# Reading an antibody interface with Nse1

The target was non-structural maintenance of chromosomes element 1 (Nse1) from Schizosaccharomyces pombe: MEKERQDGLSDKHKFILQYIMCRTAGVDNEQVRELVQEQYGETATVEDVINELNNSLHNFDFKIKRVQDQLDGRLTLHFQNLSGDPVSQMATPYPPVQIELMRKIIEWIMKCDDYQYSLTTLQIQKLSRKEMGLAPSVIESHLHTFERDGWLRQREGIWTFTNHALAELDAYLHNEYESNLYECNACREIVIAGYVCDCGYCLHVYCCKHLAHVNCINCNTPWANATVIGRW

The starting antibody Fv had a heavy chain (HC) and a light chain (LC), each numbered sequentially: VH: QVQLQQSGPRLVRPSQTLSLTCAISGDSVSSDSAAWSWIRQSPSRGLEWLGRTYYRHKWYNDYAVSVKSRITVNPDTSRNQFTLQLNSVTPEDTALYYCARGYEYVSGSYPFDYWGQGTLVTVSS VL: QSALTQPASVSGSPGQSITISCTGTSSDVGAWNYVSWYQQHPDKAPKVLLYDVSNRPSGVSSRFSGSKSGNTASLTISGLQAEDQADYHCSSYTTSWTLVFGGGTKLTVL

Structure prediction before any mutation:
């Protein structure tokens, strides 16, 4: 059993890192904060431990990203591989047809009409038949796999990216779908659940809760008139 | 533990460029949870935020209106530091200059949780 | 001249509660719930006490609390202690995503 640290990480840092790595869909920030306090004492902060881990991980093209949920603001921590093709890395040992389907679903979500950044099961079935020749039952099976593995989530048959997928795909989406993106004016992160004013000012649902009054701060138009991004 | 170490000259002549450097340890200047600011303090104006640099999918800068025409804040990822350049200084730019990390506790909010030691810069003619 | 207005000084006795105000406009304090408070002891850099109006970072005493109404934010220090003697600064984001500070308040503990 090896106990040595080659990059200066303590046994306690390694424990925290392994805890996060084993939870590929992300881990609640508060759970990690409790572990940090148990391992390092009550004055230790999760922020310092994560920063120290990231300093060591950077040289290997890994990082731990803290992601804020666009609806309720919950913070989760996600272990990321920064190298290579994110879609290929998401596609663990998927067959080639599932990899191709995932690339298409990403495209269809990003190119949705009407700011929806989500697709119904029926929309995915119709598009996959048209563009890939796949049967509806095959699509339902593949969607179930993507949901189980934490890449897509659905509510009442409406599918979109998980927070894990958004974190892993961030660079890919910016590189391949720059003209289809909305970014939050408060935090600069991609918006798939939020609001956009006619003037172009855009906020996540959660970031909008920090707006102290009811009008857009850029053009003073009532925020109630803003276009909804996403289905939530 | 995050530490910010400042360096740069303490005396600058009017009309010249003030240049300060802030070296970062315990974090990365390209952290997507941080924004890196310069703040100065003087008896007449108190604390004054000057500007920041930060990385998300690309590098962003925001600058205070009062100095926007004269200021540049640049990251240096190879040395893990960021710099302030303030052009065309006058005696009113005499102040104690701090660098600071803004850490994202919630989306869009960057309270300053770590500060450099401060550099007193005198602009004297 | 600072963009946000704070009283120049306040004082209190050990064990008392004091409140420091920070008044801005609809284009800063009134626009966002992004008000922060900093404590600064002599010859030291500021230290964050509160962010987003009322949230305490880890390690900050629950004796510090914050609130906001309209264009005015408030810092309350309960159970005043000698070590609370310091300068206190508020900050807020503006509608153009720049940041402004108050003029600072010197707290004297009697």
């Amino acid at each position: 059993m090896e106990k040595e640290r080659q990059d200066g990480l303590s046994d306690k840092h390694k424990f925290i890192l392994q805890y996060i790595m084993c939870r590929t869909a992300g881990v609640d920030n508060e759970q990690v904060r409790e572990l940090v306090q148990e391992q390092y004492g009550e004055t230790a902060t999760v922020e310092d431990v994560i920063n120290e881990l990231n300093n060591s991980l950077h040289n290997f093209d890994f990082k731990i990203k803290r992601v804020q949920d666009q609806l309720d603001g919950r913070l989760t921590l996600h272990f990321q591989n920064l190298s290579g093709d994110p879609v290929s890395q998401m596609a663990t040992p998927y067959p080639p047809v599932q990899i191709e389907l995932m690339r298409k679903i990403i495209e269809w979500i990003m190119k949705c009409d009407d700011y929806q950044y989500s697709l119904t099961t029926l929309q995915i079935q119709k598009l996959s038949r048209k563009e890939m020749g796949l049967a509806p039952s095959v699509i339902e099976s593949h969607l179930h796999t993507f949901e189980r593995d934490g890449w897509l989530r659905q509510r009442e048959g409406i599918w979109t990216f998980t927070n894990h997928a958004l974190a892993e795909l961030d660079a890919y989406l910016h590189n391949e779908y720059e003209s289809n993106l909305y970014e939050c004016n408060a935090c600069r992160e991609i918006v798939i659940a939020g609001y956009v004013c006619d003037c172009g000012y855009c906020l996540h649902v959660y970031c909008c809760k920090h707006l102290a009054h009811v009008n857009c701060i850029n053009c003073n138009t009532p925020w109630a008139n803003a276009t909804v991004i996403g289905r939530w | 533990q995050v530490q910010l170490q400042q360096s740069g000259p303490r005396l600058v002549r009017p009309s010249q460029t003030l240049s300060l450097t802030c070296a970062i340890s315990g974090d990365s200047v390209s952290s997507d949870s941080a924004a890196w600011s310069w703040i100065r303090q003087s008896p007449s104006r108190g604390l004054e935020w000057l500007g920041r640099t930060y990385y998300r999918h690309k590098w962003y800068n925001d600058y205070a209106v009062s100095v926007k025409s004269r200021i540049t804040v640049n990251p240096d990822t190879s040395r893990n530091q960021f710099t302030l350049q303030l052009n065309s200084v006058t005696p009113e730019d005499t102040a104690l200059y701090y660098c600071a990390r803004g850490y994202e506790y919630v989306s869009g909010s960057y309270p300053f949780d770590y500060w450099g030691q401060g550099t007193l810069v005198t602009v004297s003619s | 001249q600072s963009a946000l207005t704070q009283p120049a000084s306040v004082s209190g006795s050990p064990g008392q509660s004091i409140t420091i105000s920070c008044t801005g406009t609809s284009s800063d304090v009134g626009a966002w719930n992004y008000v922060s408070w900093y404590q600064q002891h002599p010859d030291k850099a500021p230290k964050v006490l509160l962010y987003d109006v009322s949230n305490r970072p880890s390690g900050v005493s629950s004796r510090f609390s914050g609130s906001k109404s309209g264009n005015t934010a408030s810092l309350t220090i309960s159970g005043l202690q000698a070590e609370d003697q310091a300068d206190y600064h508020c900050s807020s984001y503006t509608t153009s995503w720049t940041l402004v500070f108050g003029g600072g308040t010197k707290l004297t503990v009697l």

Every structure and binding outcome here was computed, and nothing was tested experimentally.

## Mutant 1

With D to E at HC position 32 and W to Y at LC position 97, this mutant came out ahead in the prediction and became the incumbent, the design on which further replacements were made. HC E32 kept the salt bridges to the target's K63 and K65 but approached the like-charged D170 (residues without HC or LC belong to Nse1). LC Y97 only grazed A186, where tryptophan had packed. These contacts did not explain the gain.

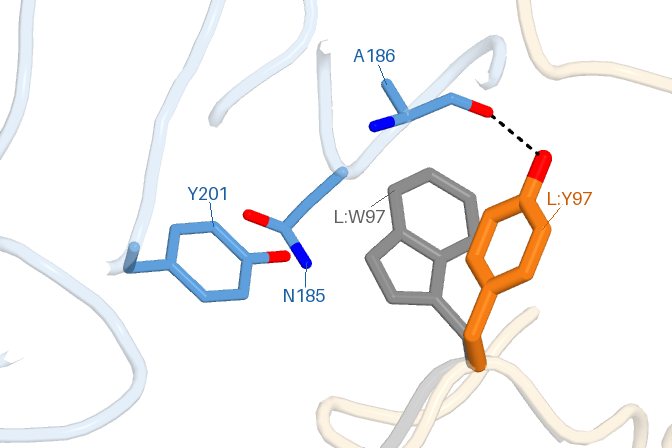
W to Y at LC position 97 near N185, A186 and Y201, with the old side chain gray, the new orange and target residues blue. Each close-up shows one of several predicted models, with close polar atoms joined by dashes; the text follows the consensus of the predictions, so the two can differ.

## Mutant 2

Y to W at HC position 105 with V to H at HC position 106 was predicted to be damaging, and the incumbent stayed. In CDR-H3, HC W105 settled against R66 and L75, while HC H106 lay against V67 and Q68 instead of valine's partner, H210. Hydrogen bonds from HC E104 to R66 and HC S107 to Q68 disappeared, suggesting that the larger rings gained contacts by displacing the loop.

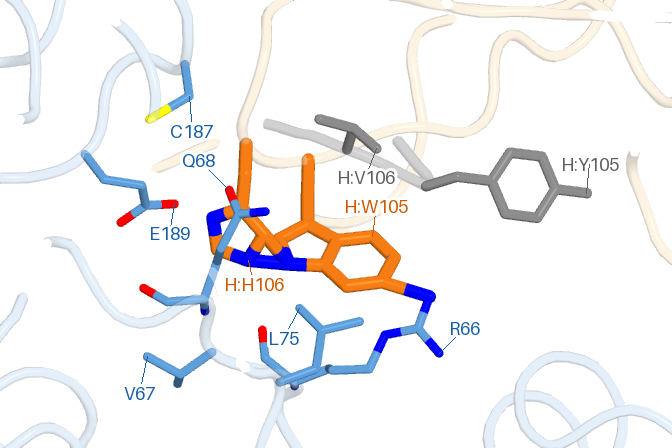
Y to W at HC position 105 and V to H at 106 near R66, Q68 and L75, with the old binder overlaid on the new pose.

## Mutant 3

E to D at HC position 32 and S to E at LC position 58 slightly improved predicted binding, and both were kept. The shorter HC D32 gave up K65 but still paired with K63 and no longer approached D170. LC E58 reached T45, whereas serine had lacked a steady partner. Either reduced repulsion or the added contact could have helped.

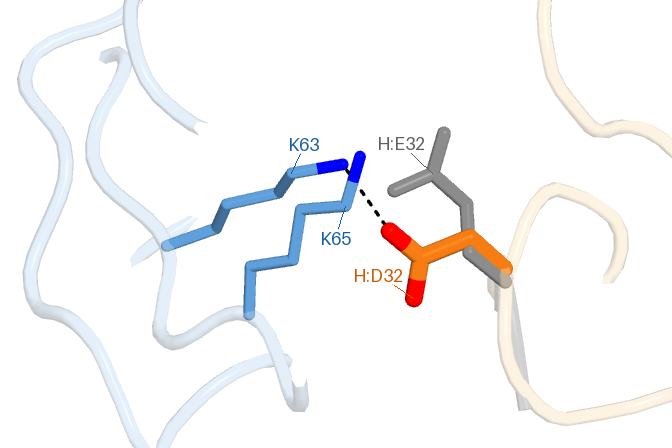
E to D at HC position 32 beside K63 and K65.

## Mutant 4

V to T at HC position 106, Y to W at HC position 110 and E to S at LC position 58 left predicted binding essentially unchanged and were not adopted. HC T106 rested on H210 as the similarly sized valine had, and HC W110 merely brushed A186. LC S58 traded the T45 contact for a hydrogen bond to the T43 backbone.

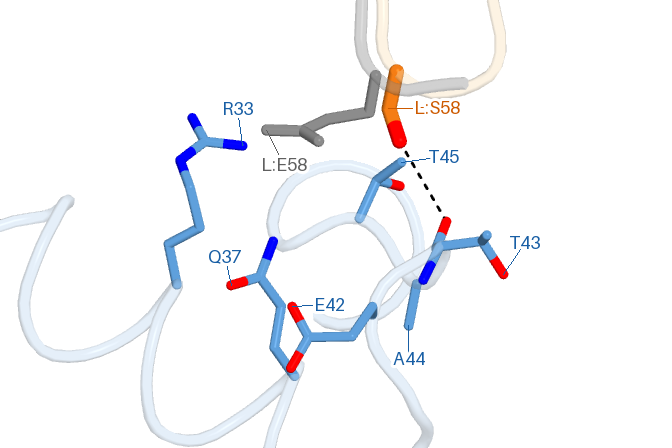
E to S at LC position 58 near T43 and T45.

## Mutant 5

R to Y at HC position 101 and E to D at HC position 104 were predicted to be tolerated, without displacing the incumbent. HC Y101 skimmed N51, just as arginine had. HC D104 lost the backbone hydrogen bond to R66, and HC H57 and HC S107 also lost hydrogen bonds. New contacts from HC Q1 to D48 and E52 may have compensated.

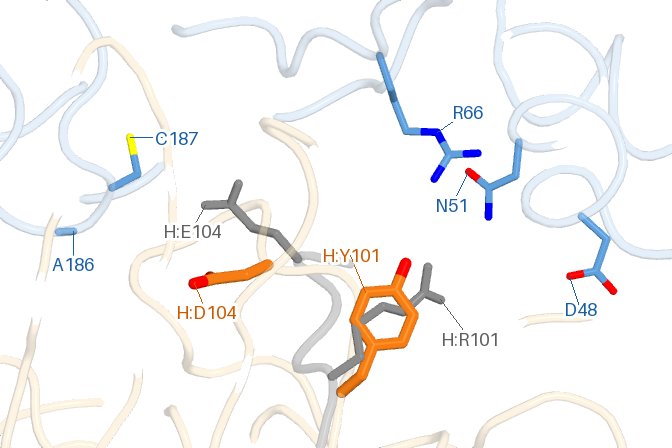
R to Y at HC position 101 and E to D at 104 near N51 and R66.

## Mutant 6

Y to W at HC position 105, V to T at HC position 106 and E to S at LC position 58 came out level in the prediction, so the incumbent remained. Tyrosine had packed against E47, but HC W105 made only glancing contact with E47 and R66. HC T106 retained H210, and LC S58 let go of T45. The bigger ring apparently added little.

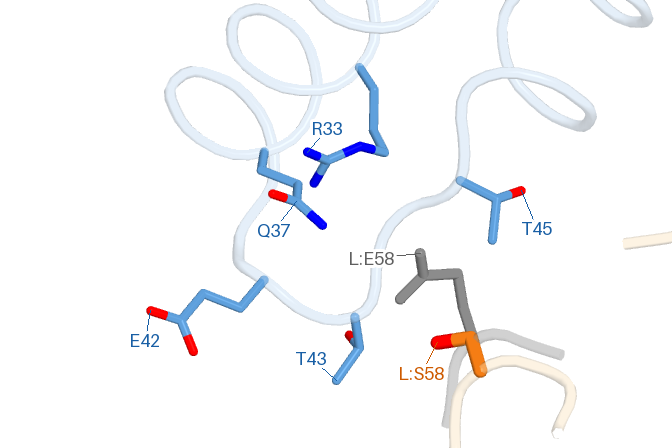
E to S at LC position 58 near E42, T43 and T45.

## Mutant 7

G to W at HC position 108 and A to Q at LC position 31 were predicted to destabilize the complex greatly and were dropped. HC W108 covered N185 through R188, a stretch glycine had hardly touched, and LC Q31 added hydrogen bonds to H213 and N215. However, HC S107 lost its bond to Q68 and LC W32 its packing on H210. The extra bulk may have strained the surrounding fit.

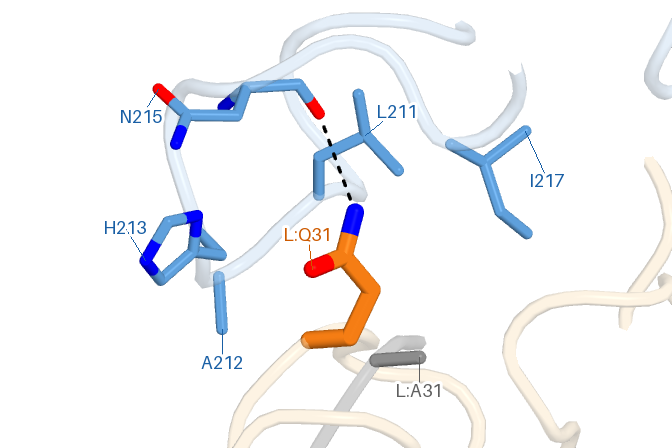
A to Q at LC position 31 beside A212, H213 and N215.

## Mutant 8

Y to W at HC position 103, V to T at HC position 106 and E to S at LC position 58 were predicted to be slightly advantageous, giving a new incumbent. HC W103 stayed on E47 without tyrosine's hydrogen bond to R66, while the backbones of HC Y105 and HC S107 gained bonds to R66 and Q68, respectively. The latter two replacements had appeared in neutral mutants 4 and 6, which hinted at a contribution from HC W103 without isolating it.

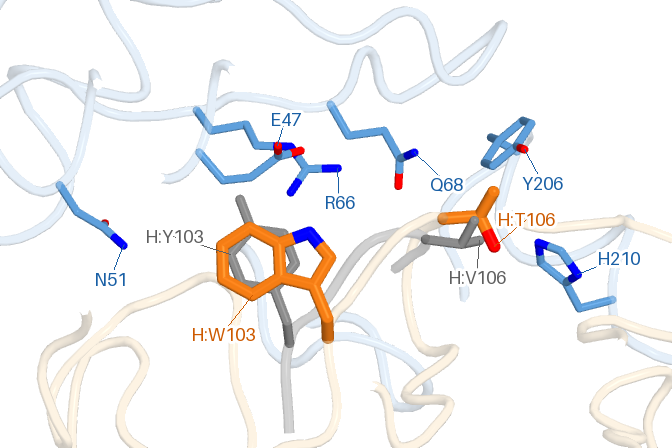
Y to W at HC position 103 and V to T at 106 near E47, R66, Q68 and H210.

## Mutant 9

W to Y at HC position 103, E to Q at HC position 104 and Y to P at HC position 105 came out far behind in the prediction and were discarded. The binder could not be placed reliably, so no new contacts could be read. Proline restricts the backbone and lacks an amide hydrogen, plausibly a poor match for a segment that had held R66 through backbone hydrogen bonds.

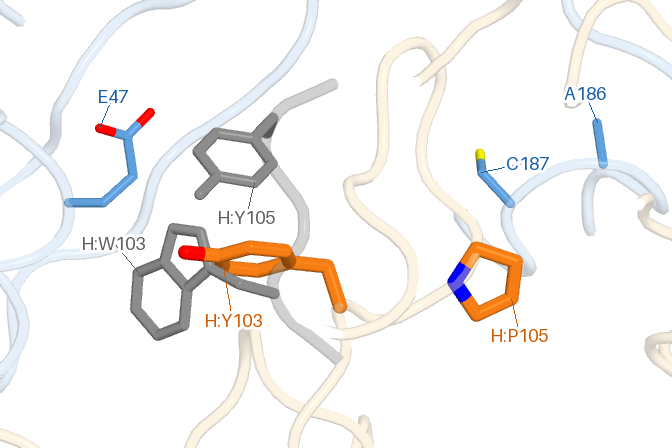
W to Y at HC position 103 and Y to P at 105 with E47, A186 and C187, the old binder overlaid on the new pose.

## Mutant 10

With R to F at HC position 56, W to R at LC position 32 and N to I at LC position 33, this mutant was expected to be a far weaker binder and was set aside. Its pose was uncertain. Previously, HC R56 had leaned on R188, LC N33 had held H210, and LC W32 had nestled among L203, H210, L211 and I217. Putting a charge into that largely hydrophobic patch was a likely cost, though not one tested alone.

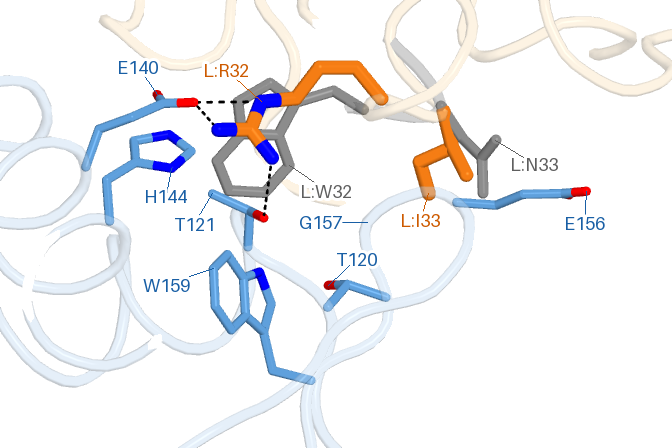
W to R at LC position 32 and N to I at 33 with E140, H144 and W159, the old binder overlaid on the new pose.

## Mutant 11

The HC received H to Y at position 57, W to Y at position 103, E to Q at position 104 and T to G at position 106. Predicted binding improved slightly, and all were carried forward. HC Y57 kept H174 but lost the bond to E183, HC Y103 regained its hydrogen bond to R66, and HC Q104 preserved its backbone bond there. HC G106 only grazed Q68. No single replacement could be credited, but HC Y103 and HC Q104 were accommodated here, further implicating proline in mutant 9.

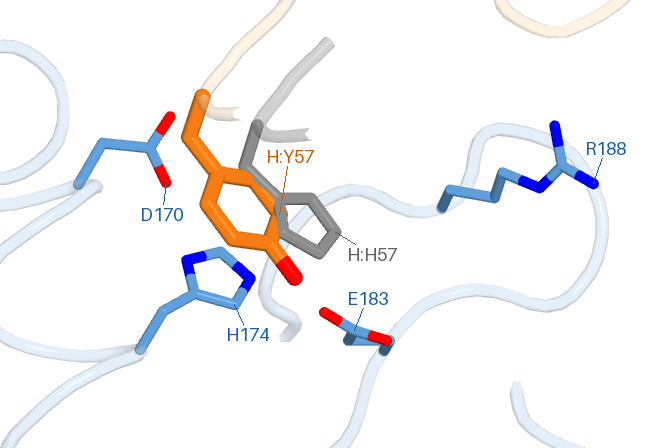
H to Y at HC position 57 near H174 and E183.

## Mutant 12

D to Y at HC position 62, in the framework, left predicted binding about the same, and the incumbent stood. A hydrogen bond to R188 replaced the salt bridge. Around that arginine, HC R56 gained packing and the like-charged HC R52 was no longer close, but HC Y54 lost its hydrogen bond. These changes seemed to cancel.

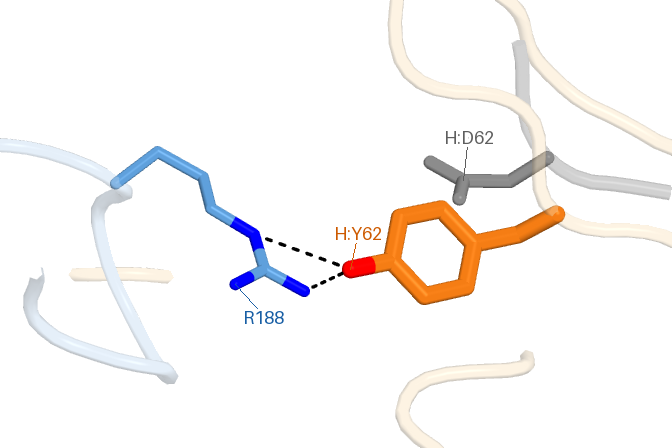
D to Y at HC position 62 beside R188.

## Mutant 13

Q to D at HC position 104 with G to T at LC position 30 sharply reduced predicted binding, and neither was retained. No trustworthy pose emerged. HC Q104 had bonded to R66 through its backbone, and LC G30 had lightly touched A212 and H213. Because HC D104 was tolerated in mutant 5, suspicion fell on losing glycine, whose flexibility may have let CDR-L1 fit the target loop.

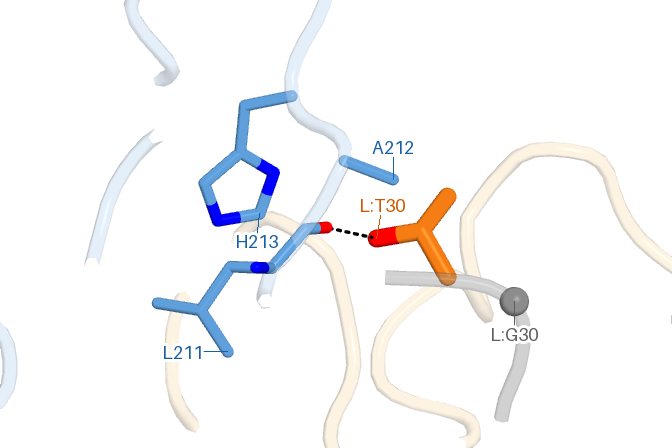
G to T at LC position 30 with L211, A212 and H213, the old binder overlaid on the new pose.

## Mutant 14

Y to H at HC position 57, D to Y at HC position 62 and Q to Y at HC position 104 came out slightly behind in the prediction and were not kept. HC H57 recovered its bond to E183, and HC Y62 exchanged the R188 salt bridge for a hydrogen bond. HC Y104 retained R66 while adding Q68 and C187. The contacts offered no clear reason for the decline.

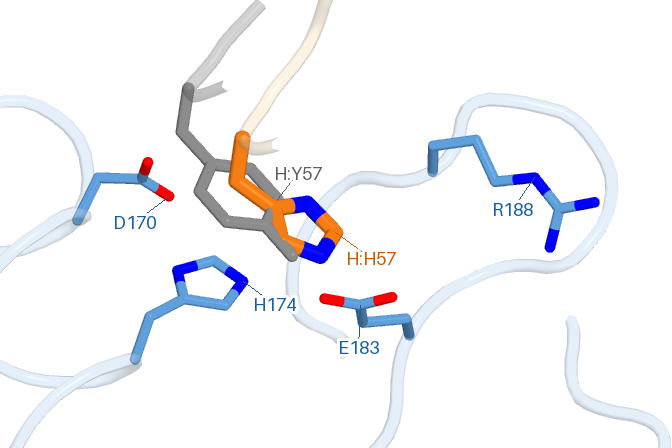
Y to H at HC position 57 near H174 and E183.

## Mutant 15

Q to W at HC position 104 and S to W at LC position 26 were predicted to be tolerated but no better, leaving the incumbent in place. HC W104 kept the backbone bond and added packing against R66, Q68 and L75. LC W26 lay on H213 and I217, where serine had scarcely reached H213. The wider contact brought no evident benefit.

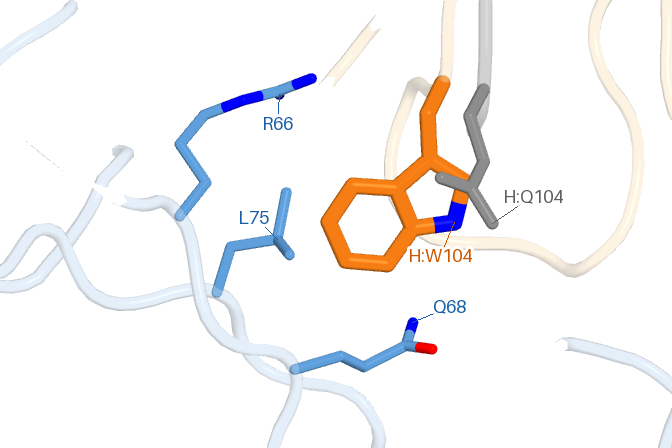
Q to W at HC position 104 beside R66, Q68 and L75.

## Mutant 16

Y to H at HC position 57 and D to Y at HC position 62 were predicted to stabilize the complex slightly, and this mutant became the incumbent. HC H57 still rested on H174, while HC Y62 hydrogen-bonded to R188 in place of the salt bridge. Mutant 12 differed only in having HC Y57, so histidine seemed modestly preferable alongside HC Y62. Mutant 14 differed only in having HC Y104, which pointed to that tyrosine as its liability.

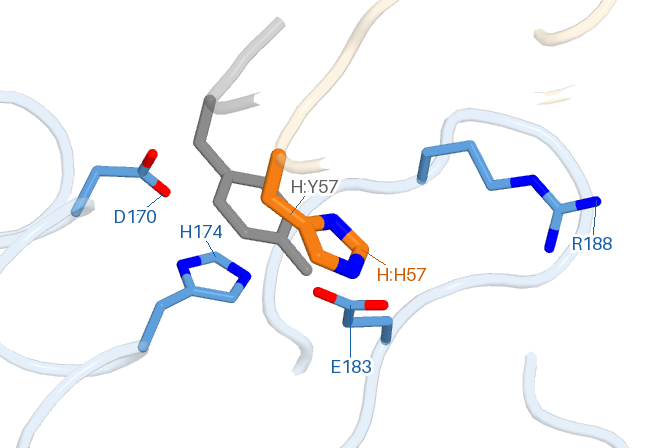
Y to H at HC position 57 near D170, H174, E183 and R188.

## What Nse1 wants from a binder

Mutant 16 was the best overall, with a confidently modelled interface, and came out far ahead of the start in the prediction. It retained D to Y at HC position 62, E to Q at HC position 104, V to G at HC position 106 and W to Y at LC position 97.

Its sequence was: VH: QVQLQQSGPRLVRPSQTLSLTCAISGDSVSSDSAAWSWIRQSPSRGLEWLGRTYYRHKWYNYYAVSVKSRITVNPDTSRNQFTLQLNSVTPEDTALYYCARGYQYGSGSYPFDYWGQGTLVTVSS VL: QSALTQPASVSGSPGQSITISCTGTSSDVGAWNYVSWYQQHPDKAPKVLLYDVSNRPSGVSSRFSGSKSGNTASLTISGLQAEDQADYHCSSYTTSYTLVFGGGTKLTVL

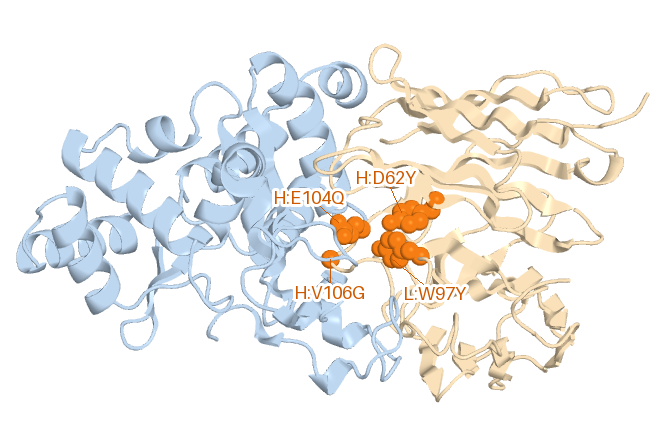
The final complex, with Nse1 pale blue, the binder pale orange and side chains that differ from the start as orange spheres.

The predictions favored keeping a large aromatic, LC W32, against L203, L211 and I217, with LC A31 and LC N33 bonding backbone to backbone with the target loop. In CDR-H3, they favored an aromatic at HC position 103 against E47, a backbone able to bond to R66 and Q68, and a small residue at HC position 106. Elsewhere, the favored design paired acidic HC D32 with K63, set the HC H57 ring on H174, surrounded R188 with HC Y54, HC Y60 and HC Y62, and placed LC Y97 on A186.

The predictions disfavored combinations containing proline at HC position 105, arginine at LC position 32, or larger residues in place of LC G30 or HC G108, although none was tested alone. Bulky side chains that added contacts often left predicted binding unchanged or reduced, so preserving the fit of the loops appeared to matter more than enlarging the interface.